# A nanobody interface on a Lactobacillales zinc ribbon protein

A loop tyrosine on the target meets two of the starting nanobody's binding loops at once, offering contact to a phenylalanine and a backbone hydrogen bond to an arginine. The target is a putative zinc ribbon domain-containing protein from Lactobacillales.

Target sequence: MAQKVFCQSCGMPLQNKADFGTNKDGSFSTEYCSYCYLNGEFVDPNATVASMIAVGEKGIEQNPQMGKITKFFLKKMYPMQVKNLKRWK

Starting nanobody: QVQLQESGGGLVQAGGSLRLSCTTSGFSEFGRYISWFRQAPGEEREFVGAISLRGDVADYADSVEGRFTISRDNAKNTFYLQMNSLKTEDTAVYYCARNDGFLRGDYTPESYNVWGQGTQVTVSS

This is the structural model for those sequences.
């Protein structure tokens, strides 16, 4: 049974090849997603925990297929989840 | 609201090539990936491939790897499926779909929250 692994910057799940970011040598990151991390660097190196939370909350709200109950819980929990990720500790 | 529209389907002879387009509107760069699926009559939707929303990382089903390529035109918010060396078994309705979810990370249709209407690809022998 595979355990879920989450991007240590934004909290997105990492399961499939397209989810993973890339290291400087072109290999896949084990910790960061392709939205956050490419070529061994964070795409937005000046992001703060607050700006990352804002981006993620906007993504949750803009998802037209996500139910309102799911959006409610995700938006309530997401700031806490992000603050505990490796990038922001 | 994110919307997806496929185009570029048609009739092509085996061994030929065809390029499909998936034009997006209301597109947010935050999310996971755009994928192509296909569905032949009487069958379930089959994963074809995925590309990260930034266009940097692609993944393909074994049945199409080496023959199909997914890319993004950043200037036009359009994703492409280039299909080469087409076979009759590639005949299907092709769909593009978007996965923005924190809840599901696999390539099953249930992981995708926005779908296009589909475009028919027919490969004749």
């Amino acid at each position: 049974m595979a355990q879920k692994v989450f991007c240590q910057s934004c909290g997105m799940p990492l399961q499939n090849k397209a989810d993973f970011g890339t290291n400087k040598d072109g290999s896949f990151s084990t910790e960061y997603c392709s939205y956050c991390y490419l070529n061994g660097e964070f795409v937005d190196p000046n992001a703060t925990v607050a700006s990352m939370i804002a981006v993620g909350e906007k993504g949750i709200e803009q998802n037209p297929q996500m139910g309102k109950i799911t959006k409610f819980f995700l938006k309530k929990m997401y700031p806490m989840q992000v603050k505990n990720l490796k990038r922001w500790k | 609201q994110v919307q997806l529209q496929e185009s570029g389907g048609g009739l092509v002879q085996a061994g030929g090539s065809l390029r499909l387009s998936c034009t997006t509107s209301g597109f947010s760069e935050f999310g996971r990936y755009i994928s192509w699926f296909r569905q032949a009559p009487g069958e379930e939707r089959e994963f074809v491939g995925a590309i990260s929303l930034r266009g940097d990382v692609a993944d393909y089903a074994d049945s199409v790897e080496g023959r199909f390529t997914i890319s993004r035109d950043n200037a036009k918010n359009t994703f492409y499926l280039q299909m080469n060396s087409l076979k009759t078994e590639d005949t299907a309705v092709y769909y593009c779909a978007r996965n923005d979810g924190f809840l599901r990370g696999d390539y099953t249709p249930e992981s995708y929250n926005v779908w296009g209407q589909g475009t028919q690809v027919t490969v004749s022998s």

Every structure and outcome here is computed, so the rankings reflect a modelled interface and no laboratory measurement. Numbering is sequential along each chain, without an antibody scheme, and all replacements are in the binder.

That tyrosine is target Y35. The binder's CDR1 lies against it and target M12, with binder R32 forming a salt bridge to target D19. CDR2 covers target K17, F28 and L38, while CDR3 reaches target N16, the N63 to Q65 loop and a hydrophobic patch around I60 and Y78.

## Contacts across the three binding loops

The first variant combines Y33R and V57T. Y33 in CDR1 rests against target A18 and D19, and V57 in CDR2 against target K17, A18 and F28. The pair ranks about level with the start and is set aside. R33 forms a salt bridge with target D19 and T57 keeps the valine's neighbours, suggesting an even exchange.

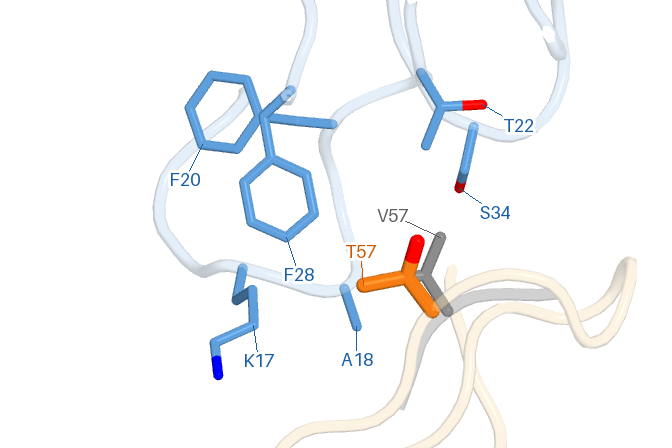
V57T beside target K17, A18 and F28, with the old side chain gray, the new one orange and target residues blue. Throughout, dashed lines are the polar contacts of just the one model drawn; the description keeps to bonds found in a majority of the models.

R54T and Y107S come next. R54 in CDR2 hydrogen-bonds to the target's Y35 backbone and contacts its Y35, L38 and V43, while Y107 in CDR3 lies against target N16. The variant is expected to reduce affinity. It cannot be placed reliably on the target, so contacts cannot show which replacement is responsible.

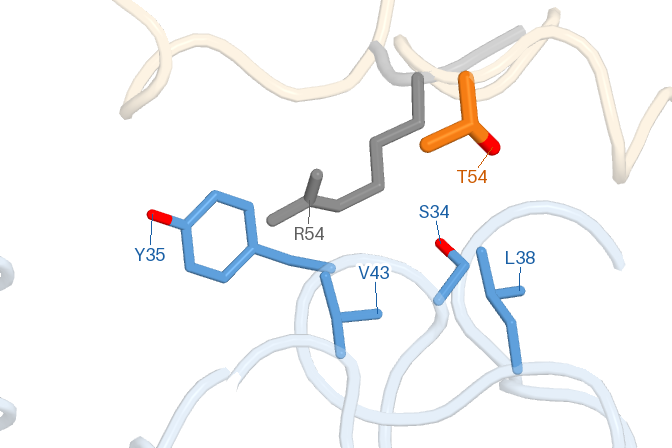
R54T, laid onto the earlier design's pose, near target Y35, L38 and V43.

F30N replaces a CDR1 ring that touches target C10, M12, Y35, V55, G56 and G59. Predicted affinity is about unchanged. The binder shifts, N30 meets target K58 and G59, and binder F102 picks up target C10 and G56, which may compensate for the missing ring.

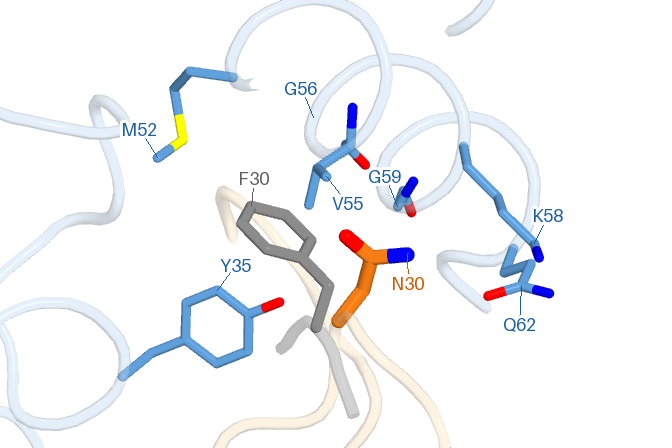
F30N among target Y35, V55, G56, K58 and G59.

D56M and R104G alter a CDR2 aspartate lying against target L38 and a CDR3 arginine that grazes target Q15. This variant ranks higher and becomes the best design so far. M56 stays on target L38, G104 skims target P13 and Q65, and in the shifted pose binder Y33 hydrogen-bonds to target D19. Methionine plausibly suits a leucine neighbour, and glycine may let CDR3 settle, but their effects are not separated.

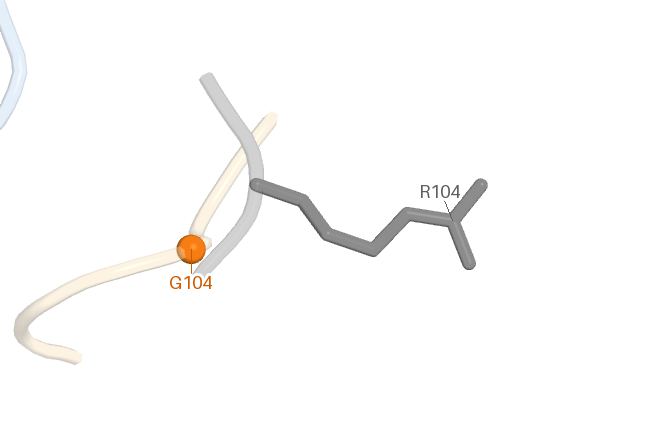
R104G, with no target residue close enough to be drawn.

On that background, Y33N and Y107K remove two tyrosines, the first contacting target A18 and D19, the second target N16. The result ranks far lower. No dependable binding geometry emerges, so lost aromatic packing is only a possible cause.

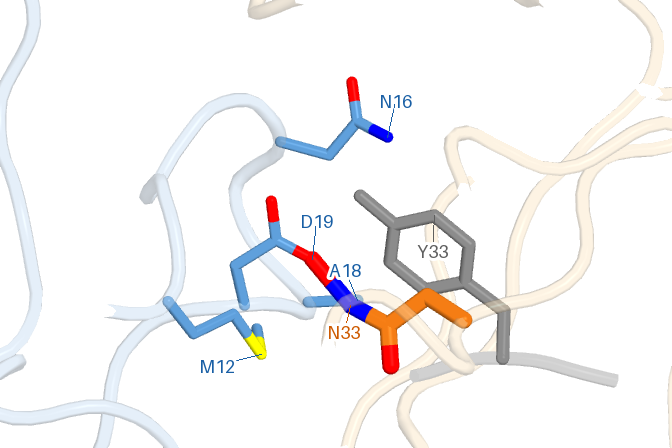
Y33N near target M12, N16, A18 and D19.

## CDR2 and the target loop around Y35

R54G removes the side chain that bonds to the target's Y35 backbone and touches its L38 and V43. The ranking hardly moves, and arginine is retained. G54 only brushes target L38, but binder S28 and F30 gain hydrogen bonds to target Q62, perhaps offsetting the loss.

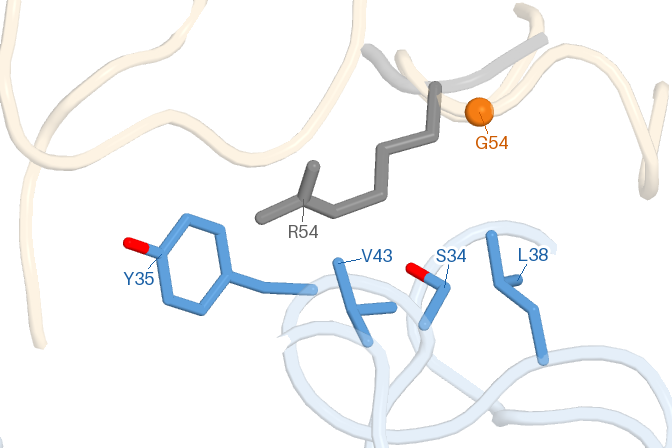
R54G facing target S34, Y35, L38 and V43.

G55S adds a small side chain where CDR2 has no consistent target contact. It is expected to enhance affinity and is carried forward. S55 lightly touches target T22, S34 and L38, while binder R54 trades target L38 and V43 for S34, and binder F30 gains target K58 and Q62. With so little direct contact, the benefit may come from a changed loop shape.

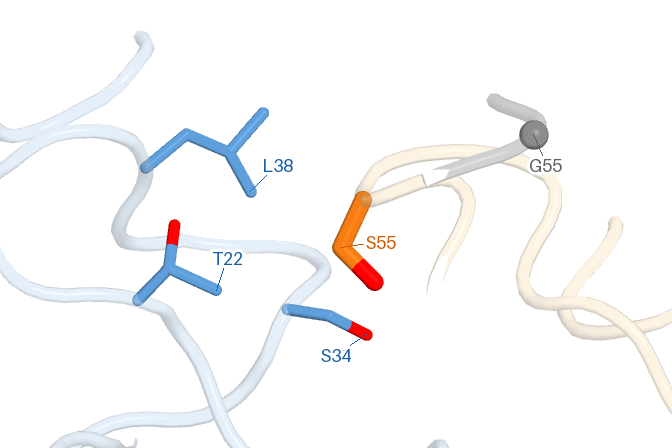
G55S, with the old binder laid onto the new pose, near target T22, S34 and L38.

S52H enlarges a CDR2 residue that sits against target A18. By the score, it is inferior to the best design so far. H52 keeps that contact and hydrogen-bonds to target S34, but binder R54 loses its contact with that serine. The ring may displace more than its new bond repays.

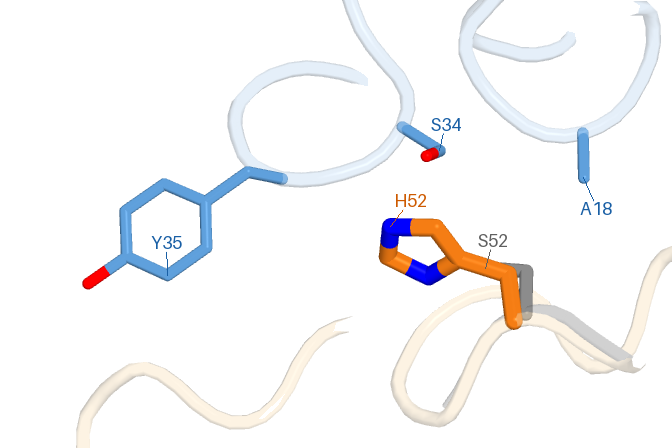
S52H beside target A18, S34 and Y35.

## The hydrophobic patch and surrounding loops

D106L changes a CDR3 aspartate in marginal contact with target N16. This replacement is expected to hurt. L106 makes fuller contact with the asparagine, but the salt bridge from binder E29 to target K58 disappears. A leucine against a polar amide probably offers little in return.

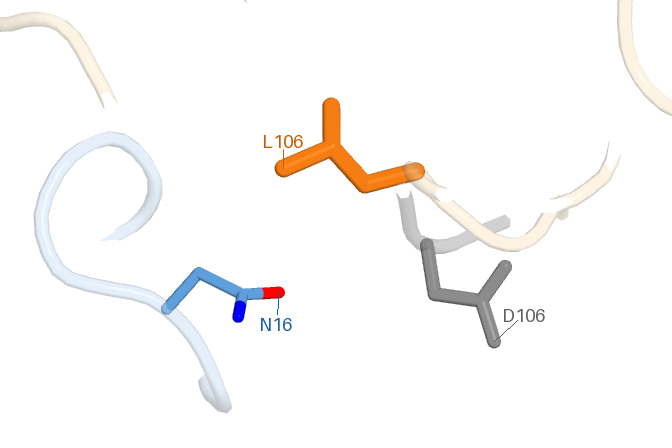
D106L next to target N16.

F102L alters the CDR3 residue that contacts target C10, M12, G56 and G59 and bonds through its backbone to target N63. The variant is superior by the score and becomes the best design so far. L102 sits among target M12, G56, G59, I60 and Y78, with a backbone-to-backbone hydrogen bond to that G59. The smaller, branched side chain seems to fit this patch more closely.

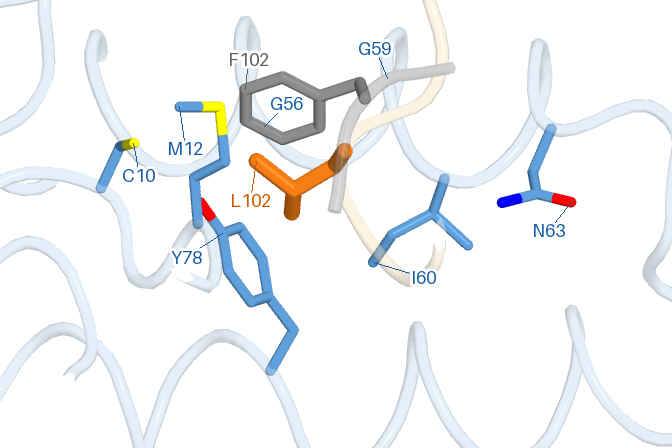
F102L among target M12, G56, G59, I60 and Y78.

With L102 in place, R54F exchanges the arginine that touches target Y35 and V43 and bonds to the tyrosine's backbone. A large reduction in affinity is expected. F54 contacts target S34 and Y35 without that bond, and binder E29 and F30 also lose their hold on target Y35. Since glycine is tolerated here in an earlier background, disruption by the rigid ring is a likelier cause than the missing bond alone.

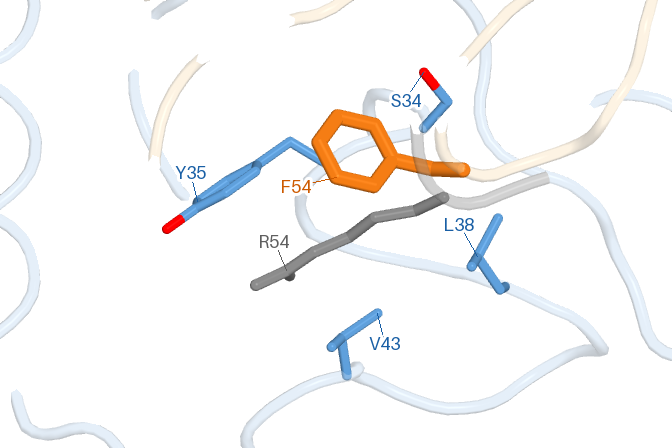
R54F against target S34, Y35, L38 and V43.

S111R lengthens a CDR3 residue that hydrogen-bonds to target Q65. It ranks lower. R111 keeps the bond and adds packing there, yet binder F30 loses target Y35 and G59. Accommodating the long side chain may pull CDR1 out of position.

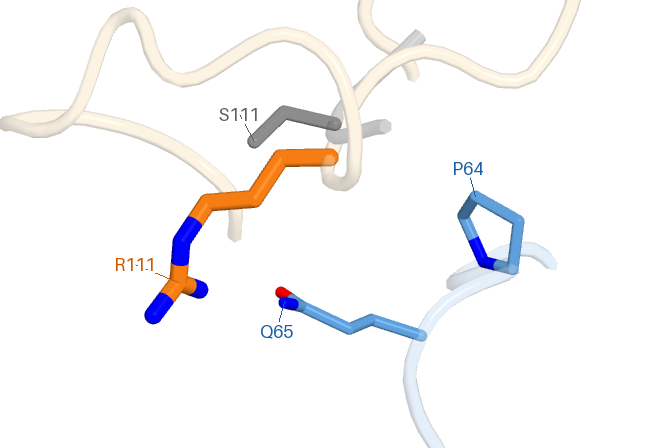
S111R beside target P64 and Q65.

S52H is now paired with A58E in CDR2. At this stage S52 hydrogen-bonds to target S34, and the A58 backbone to target K17. Together they are expected to hurt greatly. The modelled placement is too uncertain to interpret, and although histidine alone also ranks lower, the different background leaves the glutamate's share unclear.

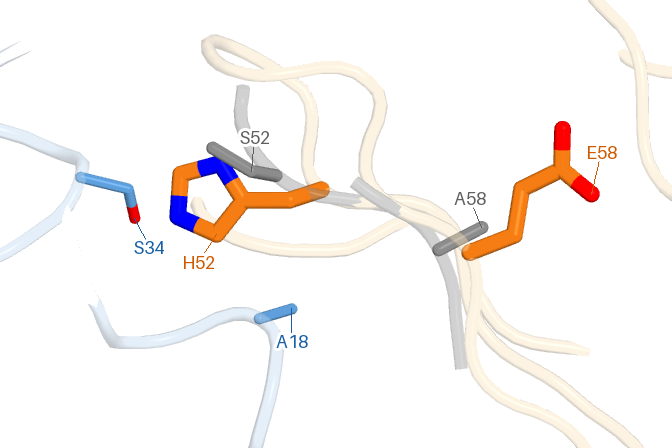
S52H and A58E, with target A18 and S34.

F30L trims the CDR1 ring that now contacts target Y35, V55 and G59, at a position whose backbone bonds to target Q62. The change is expected to reduce affinity. L30 scarcely reaches target Y35, and binder R32 loses its bonds to target P13 and D19. The neutral result for F30N may depend on binder F102 compensating, which is no longer possible.

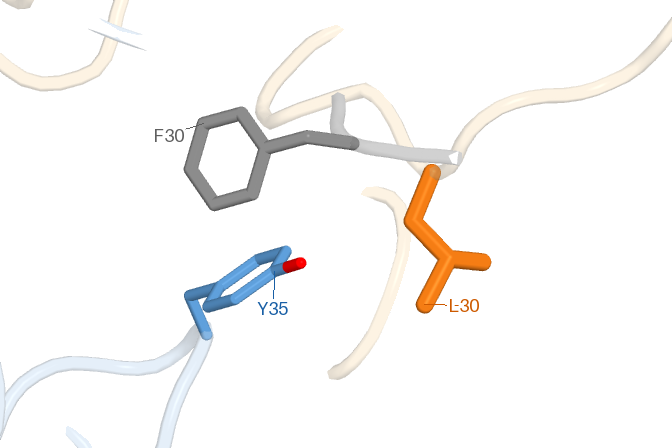
F30L, with the old binder laid onto the new pose, near target Y35.

## The flanks at target P64, Q65 and N16

Y112M replaces a CDR3 tyrosine that only grazes target P64. The variant is inferior by the score. M112 is equally peripheral, but CDR1 loses hydrogen bonds to target Q62 and P13. Local contacts do not explain this, though the tyrosine might support the binder's own loop.

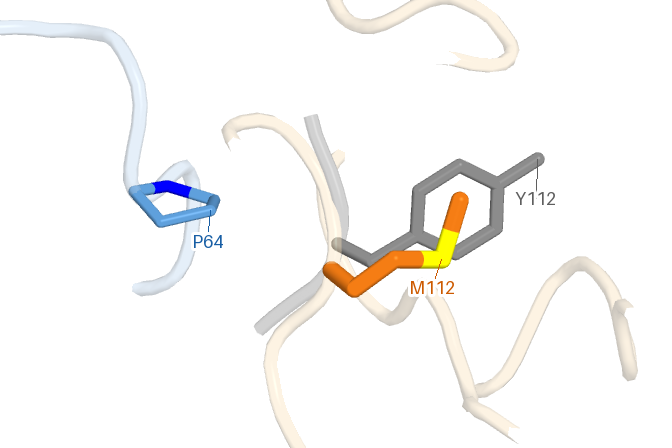
Y112M near target P64.

E110K reverses the charge of a CDR3 residue resting against target Q65. It ranks far below the best design so far. K110 keeps that contact, while binder F30 and D100 lose backbone hydrogen bonds to target Q62. Added positive charge may be unfavorable near this lysine-rich target, although no specific repulsion is evident.

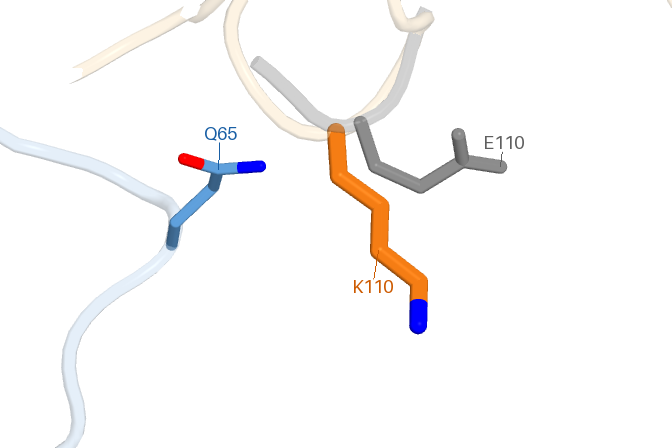
E110K next to target Q65.

V57I and Y107E change the valine lying against target K17 and F28 and the tyrosine against target N16. This combination is expected to reduce affinity sharply. I57 preserves the valine's contacts, whereas E107 hardly reaches target N16. That points toward position 107 without isolating it.

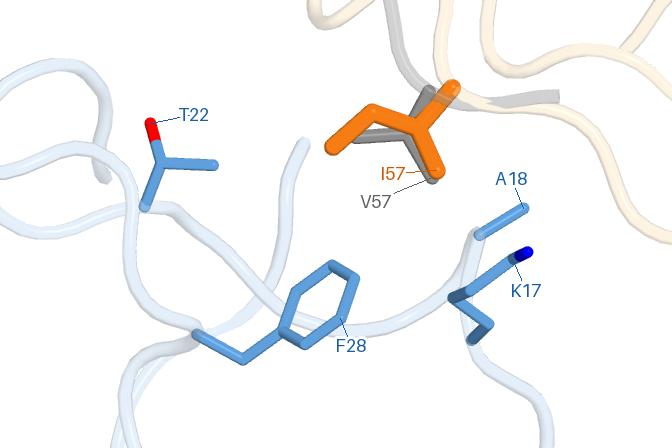
V57I among target K17, A18, T22 and F28.

Y107N alone removes the ring that covers target N16. It ranks far lower. N107 retains only a faint contact, and binder F30 loses target Y35 and G59. Every variant lacking this tyrosine ranks lower, suggesting that its broad face helps seat the whole binder.

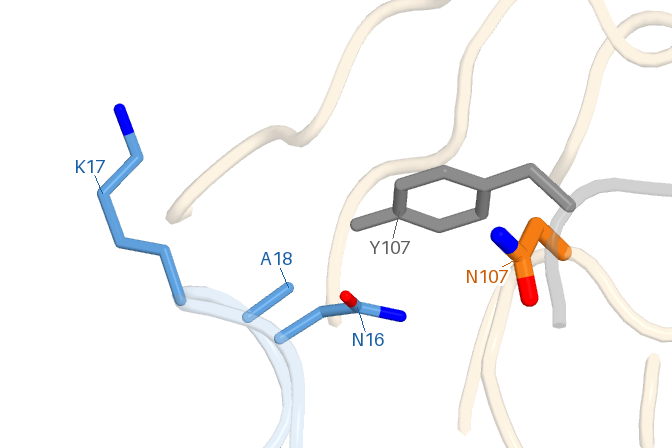
Y107N beside target N16, K17 and A18.

## The whole interface

The best design overall carries G55S, D56M, F102L and R104G. It ranks far higher than the start, and its interface is predicted with moderate confidence.

Final nanobody: QVQLQESGGGLVQAGGSLRLSCTTSGFSEFGRYISWFRQAPGEEREFVGAISLRSMVADYADSVEGRFTISRDNAKNTFYLQMNSLKTEDTAVYYCARNDGLLGGDYTPESYNVWGQGTQVTVSS

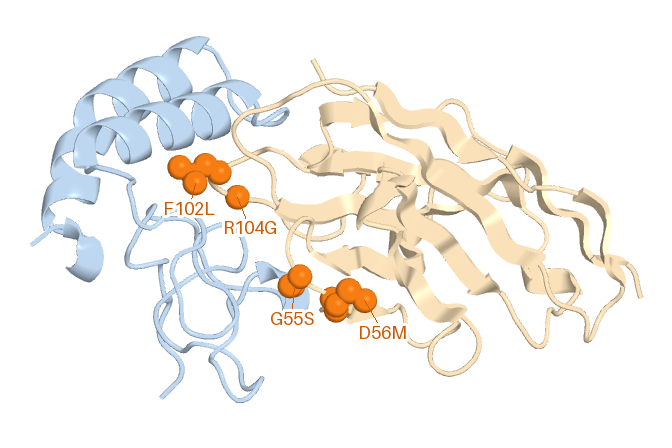
The final complex, with the target pale blue, the binder pale orange and side chains that differ from the start as orange spheres.

The predictions favor leucine over phenylalanine at binder position 102, in the patch formed by target M12, I60 and Y78. They also favor tyrosine at 107 against target N16 and, alongside L102, phenylalanine at 30 against target Y35. Binder R32 pairs with target D19 and binder L103 contacts target P13, M66 and L74, though neither is varied.

In CDR2, the preferred pattern is serine at 52 and 55, with arginine at 54 bonding to the target's Y35 backbone, although glycine there is neutral in an earlier design. Binder M56 and G104 are supported only as a pair.

The predictions argue against histidine at binder position 52, phenylalanine at 54, leucine at 106, lysine at 110, arginine at 111 and methionine at 112. Several of these keep or add a local contact while loosening CDR1, so a replacement is best judged across the entire interface.